The starting design was an 80-residue helical minibinder set against a Leptospira toxin of the HicA family, part of a type II toxin-antitoxin system.

Target sequence: MSSFNTKEMMSSLVRKGFVEQPARDHHFYFFYYKGKKTNIFTKISHGSDYKEYRDRLFSSVKKQLRFKTNEDLKKFSECTFTEEQYIKLLQEEGLIENDENSSLDPSH

Starting binder: NEDEEEILVQLFSKYLLLFYDYVSERDLREIRRVLRAIKNLNPEISREFLEEIRDMIRDDEELDEEFKEKIIKIIDEVLQ

Predicted starting complex, target first:
């Protein structure tokens, strides 16, 4: 069963363009793309009882961040899934624009 | 259009944060009010967003199950 460390996940989110917006004891992270807030967000609880997310919480964050596999979410939390890879994932799913992040050669 | 979509994203995020403030206060009346406000923003997008909130509440490990069931009942009523 897969899990991620919450402190690592919170750090990774910020490094990948998420911005923390607090609501009391809740850490909300909203993904910004080209300076605009998107509908992609996650909530990470903090406190000594929530050092690791597994099972339901792991699956919840996987869905919120639009990951299809446990492996990719795990890599995301450990910073081995890059911001560029995340942007490409969202573009492929039609959740954000393609043309401004594409480095693909149009001559294919 | 893009201006409407940007405004909706801002409104949804504001209501989400407000919803969680009221959850922390255990204020069921304000929880219902904010969930209804979310429902009224956009017929298609609001349904998806409310379903996401419902999943988040179901999966929450900090809230007691009795309170979670009250919130979920309200969300289900709003989604009818």
């Amino acid at each position: 069963m897969s899990s991620f460390n919450t402190k690592e996940m919170m750090s990774s989110l910020v490094r990948k363009g998420f911005v923390e917006q607090p609501a009391r004891d809740h850490h909300f992270y909203f993904f910004y793309y080209k300076g605009k807030k998107t509908n992609i967000f996650t909530k990470i609880s903090h406190g000594s009882d929530y050092k690791e997310y597994r099972d339901r919480l792991f699956s919840s964050v996987k869905k919120q961040l639009r990951f299809k596999t446990n492996e990719d979410l795990k890599k995301f939390s450990e910073c081995t899934f890059t911001e560029e890879q995340y942007i490409k994932l969202l573009q492929e799913e039609g959740l954000i624009e393609n043309d401004e992040n594409s480095s693909l050669d149009p001559s294919h | 259009n893009e201006d409407e979509e940007e405004i909706l994203v801002q409104l949804f995020s504001k209501y989400l944060l407000l919803f969680y403030d009221y959850v922390s206060e255990r204020d069921l009346r304000e929880i219902r009010r904010v969930l209804r406000a979310i429902k009224n923003l956009n017929p298609e997008i609001s349904r998806e967003f409310l379903e996401e909130i419902r999943d988040m509440i179901r999966d929450d490990e900090e809230l007691d199950e009795e309170f979670k069931e009250k919130i979920i009942k309200i969300i289900d009523e709003v989604l009818q």

The binder's first helix lay across the target's strands, placing L16, L17 and Y20 on an aromatic patch formed by target F28, F30 and F41. Its third helix added M56 to that patch, then led into an acidic stretch facing target K43, R56 and K63. All structures and binding effects here came from computation, with nothing measured at the bench. Each mutant was made from the best design so far, called the parent, and every swap refers to a binder residue.

## Mutant 1: E6N + S13T

E6 rested against target K36, while S13 touched target F30 and hydrogen-bonded to K37. Predicted affinity fell relative to the parent. N6 had no steady partner, and T13 kept its packing without the hydrogen bond. Lost charge or crowding by threonine's extra methyl could have been responsible.

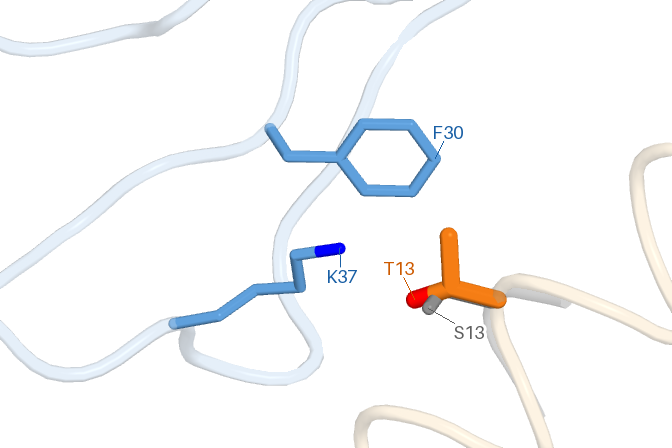
S13T beside target F30 and K37, with the old side chain in gray, the new one in orange and target residues in blue. Only one of the repeated predictions is pictured each time, with dashes for its possible hydrogen bonds; only those that persist from model to model count as bonds in the text.

## Mutant 2: V9K + E25R

V9 sat against the target's K37, T38 and N39 loop, and E25 formed a salt bridge with target R24. The model suggested that these swaps hindered recognition. K9 hydrogen-bonded to the target's K37 backbone but left N39, while R25 put a positive charge beside R24, probably turning attraction into repulsion.

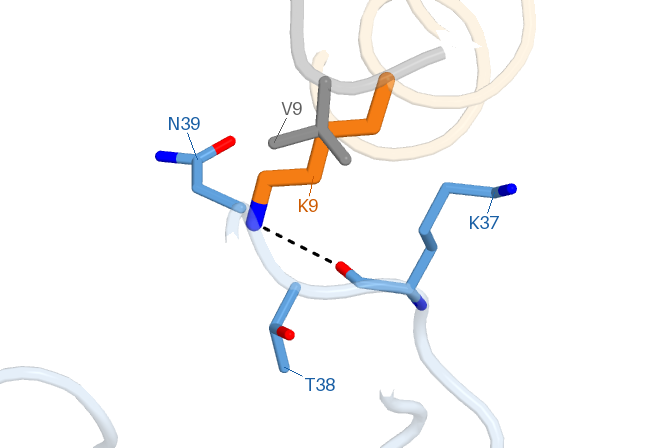
V9K beside target K37, T38 and N39.

## Mutant 3: E6W + V9Q

E6 and V9 together covered the target loop from K36 to N39. Under these swaps, predicted binding was far worse. The binder could not be placed reliably, leaving no new contacts to read. This lysine-bearing loop may prefer an acid and a compact hydrophobic partner.

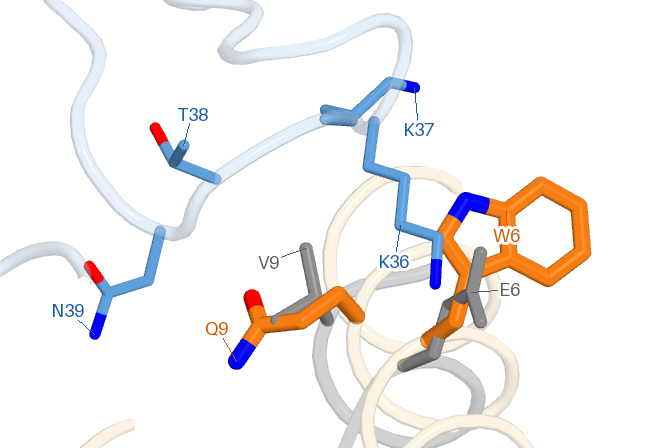
E6W and V9Q along target K36, K37, T38 and N39.

## Mutant 4: S13V + Y20L

S13 met target F30 and K37, and Y20 lay against target H26, F28 and K43. With both swaps in place, the binder was predicted to fall far short of the parent, and its position became uncertain. Valine may have crowded a tight spot, and leucine may have been a poor substitute for a broad aromatic ring.

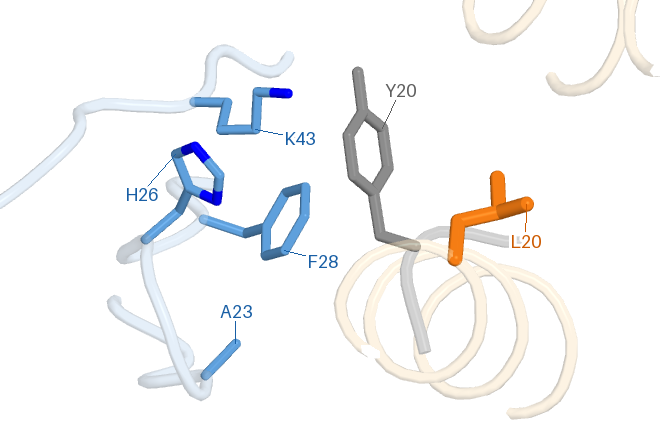
Y20L among target A23, H26, F28 and K43.

## Mutant 5: L16H + D59E

L16 touched target F28, F30 and F41, while D59 leaned on target R56 and S60. Computed affinity dropped sharply, and no dependable complex emerged. Burying a polar histidine among phenylalanines seemed the likelier problem, since the other swap preserved charge.

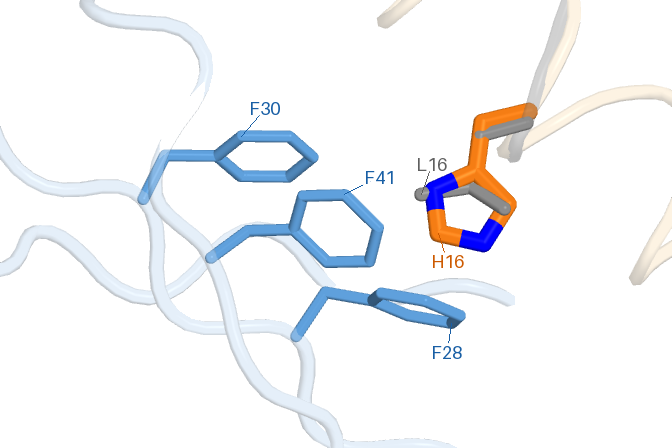
L16H, laid onto the parent's pose, with target F28, F30 and F41.

## Mutant 6: V9I + Q10E

V9 contacted target K37, T38 and N39, whereas Q10 only grazed K37. The model indicated enhanced recognition, and this mutant became the parent. I9 kept the same partners with a slightly larger branched side chain, and E10 formed a salt bridge with target K37. Fuller packing, the new charge pair or both could have helped. Elsewhere, binder F12 took over from F49 against target F41.

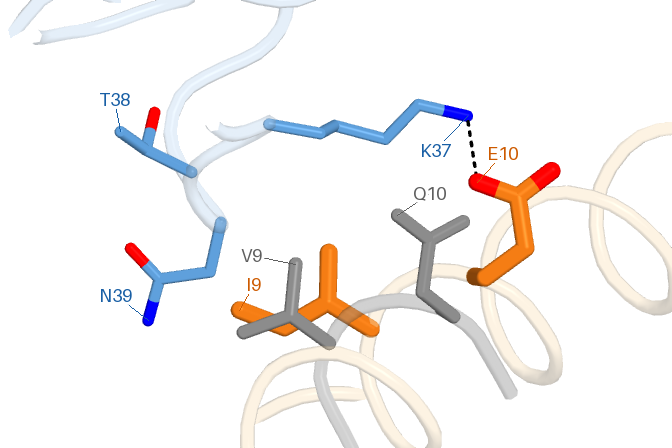
V9I and Q10E beside target K37, T38 and N39.

## Mutant 7: L16W + E25M

L16 now rested on target F28 and F41, and E25 still paired with target R24. Modelled binding was much worse, with no trustworthy placement. Tryptophan may have been too bulky for the middle of the interface, and methionine could not supply a salt bridge.

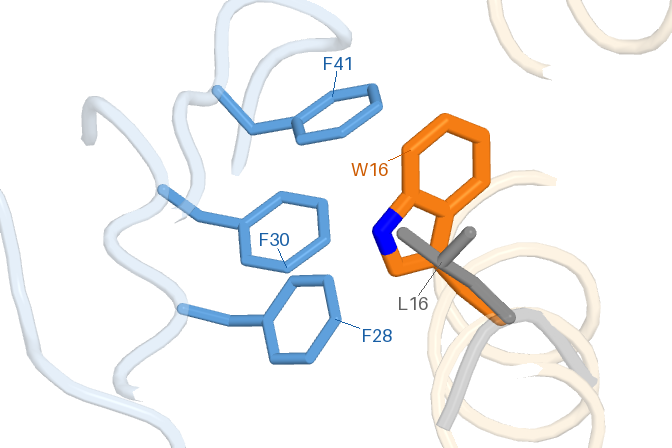
L16W, overlaid on the parent's pose, with target F28, F30 and F41.

## Mutant 8: D59K + D60Q + E61W

D59 formed salt bridges with target R56 and K63, D60 paired with target K43, and E61 touched target L57. This binder badly underperformed the parent in the prediction, which left its orientation unresolved. Removing three acids and adding a lysine probably spoiled the match to a positively charged surface.

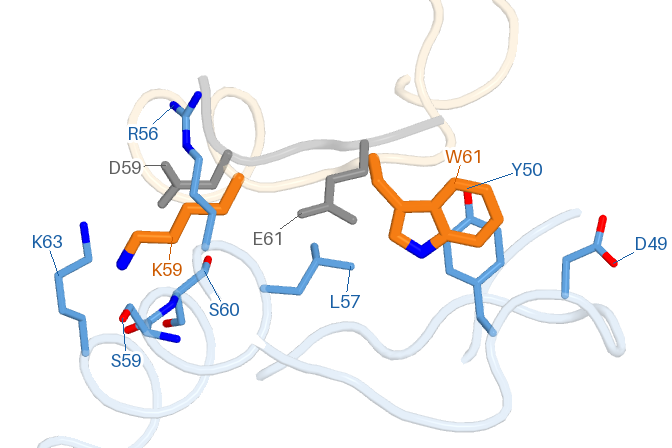
D59K and E61W, laid onto the parent's pose, near target Y50, R56, L57 and K63.

## Mutant 9: L16I + L17A

Both leucines touched target F28, with L16 also reaching target F41 and L17 reaching target Q21. Expected affinity decreased steeply, and the model found no convincing arrangement. Reshaping one leucine and truncating its neighbor may have left the aromatic patch poorly covered.

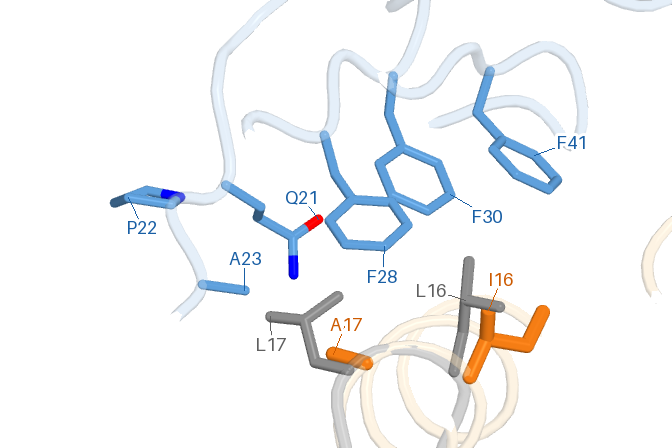
L16I and L17A, placed on the parent's pose, with target Q21, F28, F30 and F41.

## Mutant 10: S13M + F49M

S13 touched target F30 and hydrogen-bonded to K37, while F49 merely brushed target N39. The model suggested severely hindered recognition and gave no reliable contacts. Another setback with a larger residue at position 13 pointed to limited room, although F49M could also have disturbed the binder's own packing.

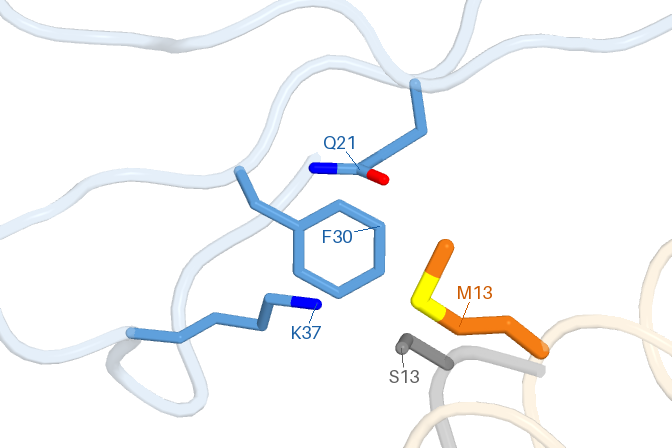
S13M beside target Q21, F30 and K37.

## Mutant 11: E2G + E52Y + E62D

E2 scarcely reached target K36, E52 lay on target F41, and E62 lay on target Y50. Under these swaps, computed binding was worse. G2 made no lasting contact, but Y52 packed against target F41 and Q64 and hydrogen-bonded to the F41 backbone, while D62 hydrogen-bonded to target Y50. These added contacts did not explain the decline.

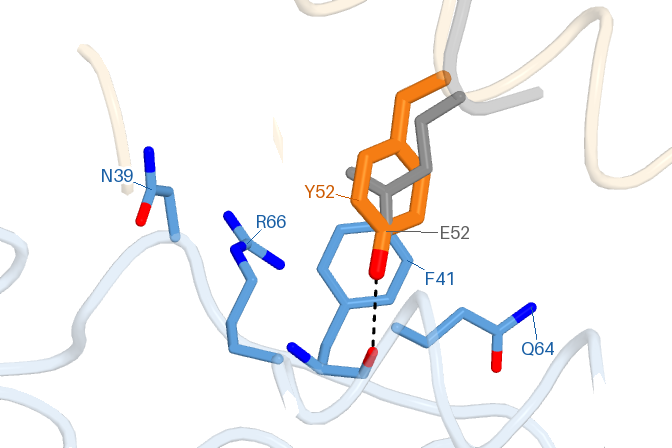
E52Y among target N39, F41, Q64 and R66.

## Mutant 12: Y20L + E62L

Y20 was nestled against target H26, F28 and K43, and E62 against target Y50. With leucine at both positions, the binder was predicted to trail the parent by a wide margin and had no well-defined seat. Y20L had now featured in two large losses, suggesting that the ring mattered, though neither mutant isolated it.

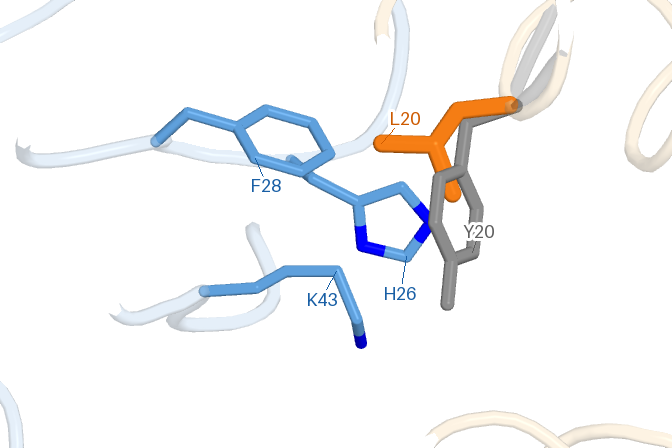
Y20L, laid onto the parent's pose, with target H26, F28 and K43.

## Mutant 13: I9L + E52N

I9 covered target K37, T38 and N39, and E52 touched target F41. Predicted affinity decreased against the parent. L9 kept the same partners, but N52 had no steady one, and binder E6 stopped packing against target K36. The loop may fit isoleucine's branching better than leucine's, though E52N could have shared the blame.

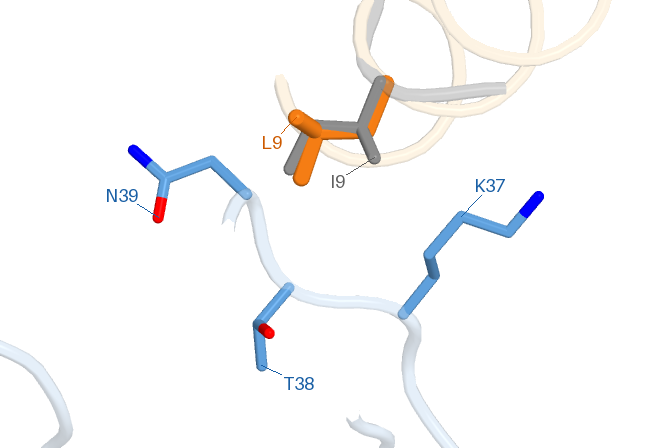
I9L beside target K37, T38 and N39.

## Mutant 14: S13A + M56F + E62Q

S13 met target F30 and K37, M56 lay on target F41 and K43, and E62 touched target Y50. The model pointed to improved recognition, and all three swaps were carried forward.

A13 packed against target F30 and K37 without a hydrogen bond, suggesting that small size mattered more than serine's hydroxyl. F56 spread across target F28, F41, T42, K43 and Q64, plausibly filling out the aromatic cluster. Q62 touched target H26 and Y50 and hydrogen-bonded to target S45 and the D25 backbone. Any of the three could have driven the gain.

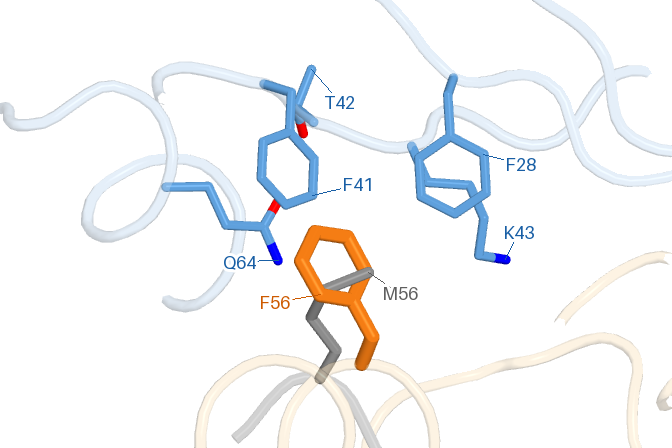
M56F among target F28, F41, T42, K43 and Q64.

## Mutant 15: E6D + F12K

E6 formed a salt bridge with target K36, and F12 rested on target F41. Predicted binding was better, making this the new parent. The shorter D6 preserved the salt bridge, and K12 hydrogen-bonded to target N39. A long side chain with a polar tip may suit this border between aromatic and polar surface.

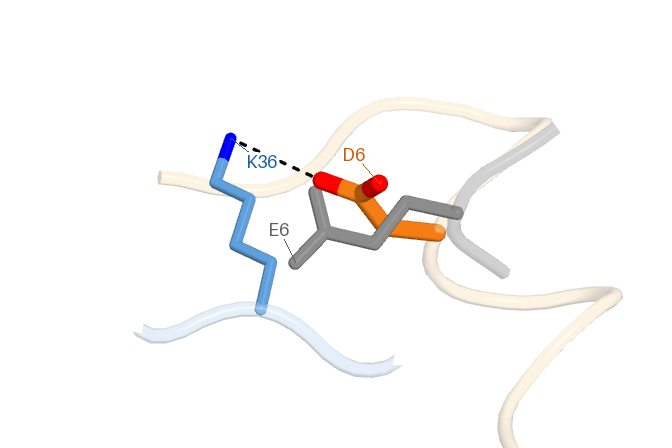
E6D beside target K36.

## Mutant 16: D21G + D59E

D21 only skimmed target A23 and R24, while D59 paired with target R56 and hydrogen-bonded to S60. With these swaps, the binder outperformed the parent in the model and replaced it. G21 remained peripheral, E59 formed a salt bridge with target K63, and binder E61 took up target R56. The acids may have been better distributed this way. The result also cast more suspicion on L16H in mutant 5.

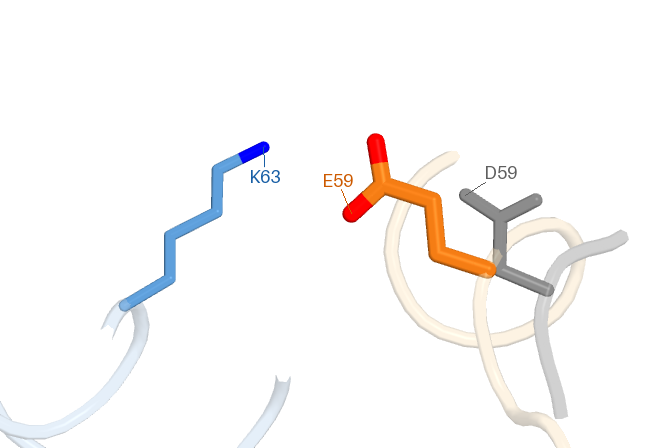
D59E with target K63, the old binder laid onto the new pose.

## Mutant 17: E30I + I31V

E30 and I31, in the second helix, had no consistent contact with the target. Computed affinity fell far below the parent's. Neither replacement engaged the target, but binder E61 lost its salt bridge to target R56 and Q62 lost a hydrogen bond to target Y53, while other contacts appeared. Altered packing within the binder was a possible cause, though the contacts could not settle it.

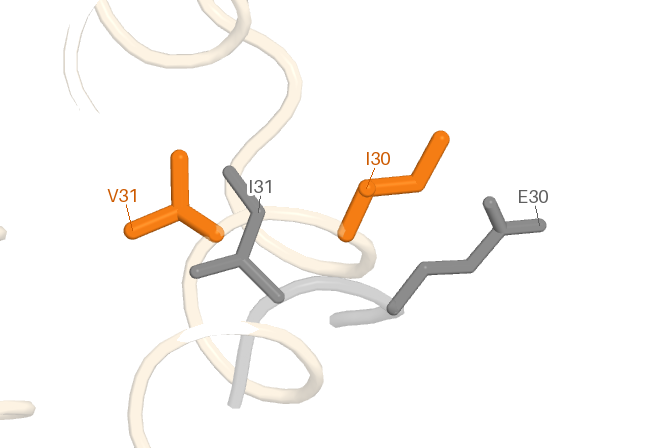
E30I and I31V, the old binder laid onto the new pose, with no target residue close enough to draw.

## Mutant 18: R36E + I71G

Binder R36 in the second helix and I71 in the fourth also lacked steady target partners. The model suggested that recognition was greatly hindered. The new residues stayed out of the interface, yet hydrogen bonds from K12 to target N39 and from Q62 to target Y53 disappeared amid other shifts. Glycine favors helices poorly and offers no side chain, so it may have loosened the fold.

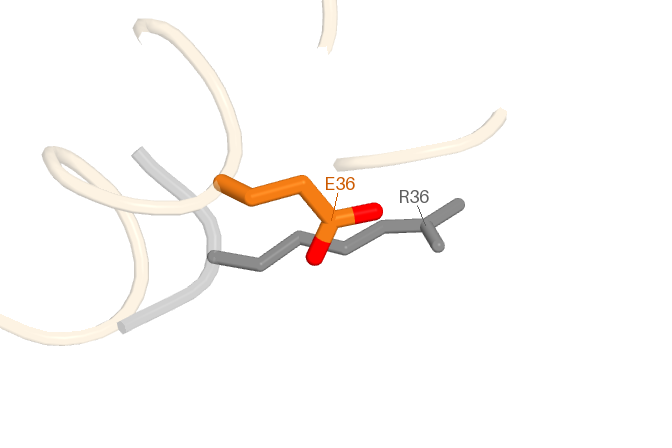
R36E, the old binder laid onto the new pose, with no target residue near enough to show.

## Mutant 19: E52G + D55E

E52 made only glancing contact with target N39, and D55 had no regular partner. Predicted binding was essentially unaffected, so the parent was kept. Neither new residue held on to the target, and binder K12 lost its hydrogen bond to target N39, suggesting that neither this bond nor the E52 side chain was essential here.

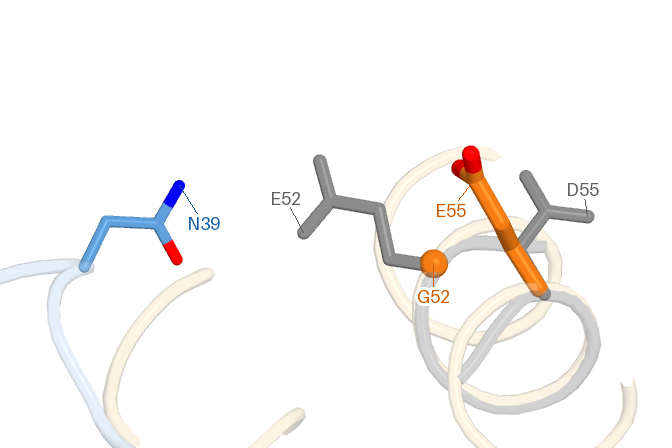
E52G and D55E with target N39.

## What the target wanted

The best design was mutant 16, predicted to bind far better than the start and with a confidently modelled interface. It carried E6D + V9I + Q10E + F12K + S13A + D21G + M56F + D59E + E62Q.

Final binder: NEDEEDILIELKAKYLLLFYGYVSERDLREIRRVLRAIKNLNPEISREFLEEIRDFIREDEQLDEEFKEKIIKIIDEVLQ

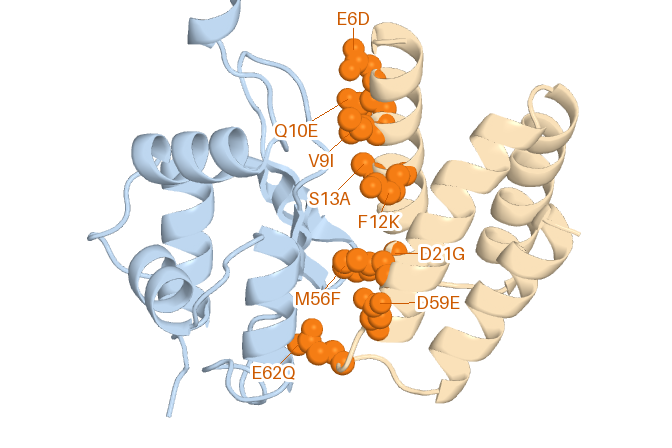
The final complex, with the target in pale blue, the binder in pale orange and side chains that differ from the start as orange spheres.

Because swaps always came in groups, the preferences at single positions remain inferences. The predictions favored a hydrophobic center over target F28, F30 and F41, with leucines at binder positions 16 and 17, aromatic rings at 20 and 56, and a small residue at 13. Along the target loop from K36 to N39, they favored isoleucine at 9 and acids at 6 and 10, and accepted lysine at 12. On the other flank, they favored acids at 59, 60 and 61 facing target K63, K43 and R56, with a hydrogen-bonding glutamine at 62.

Designs fared worse in the predictions when they enlarged position 13, replaced L16 or Y20, or brought positive charge up to target R24, R56 or K63. The supporting helices also appeared worth preserving, since swaps that never touched the target brought large predicted losses.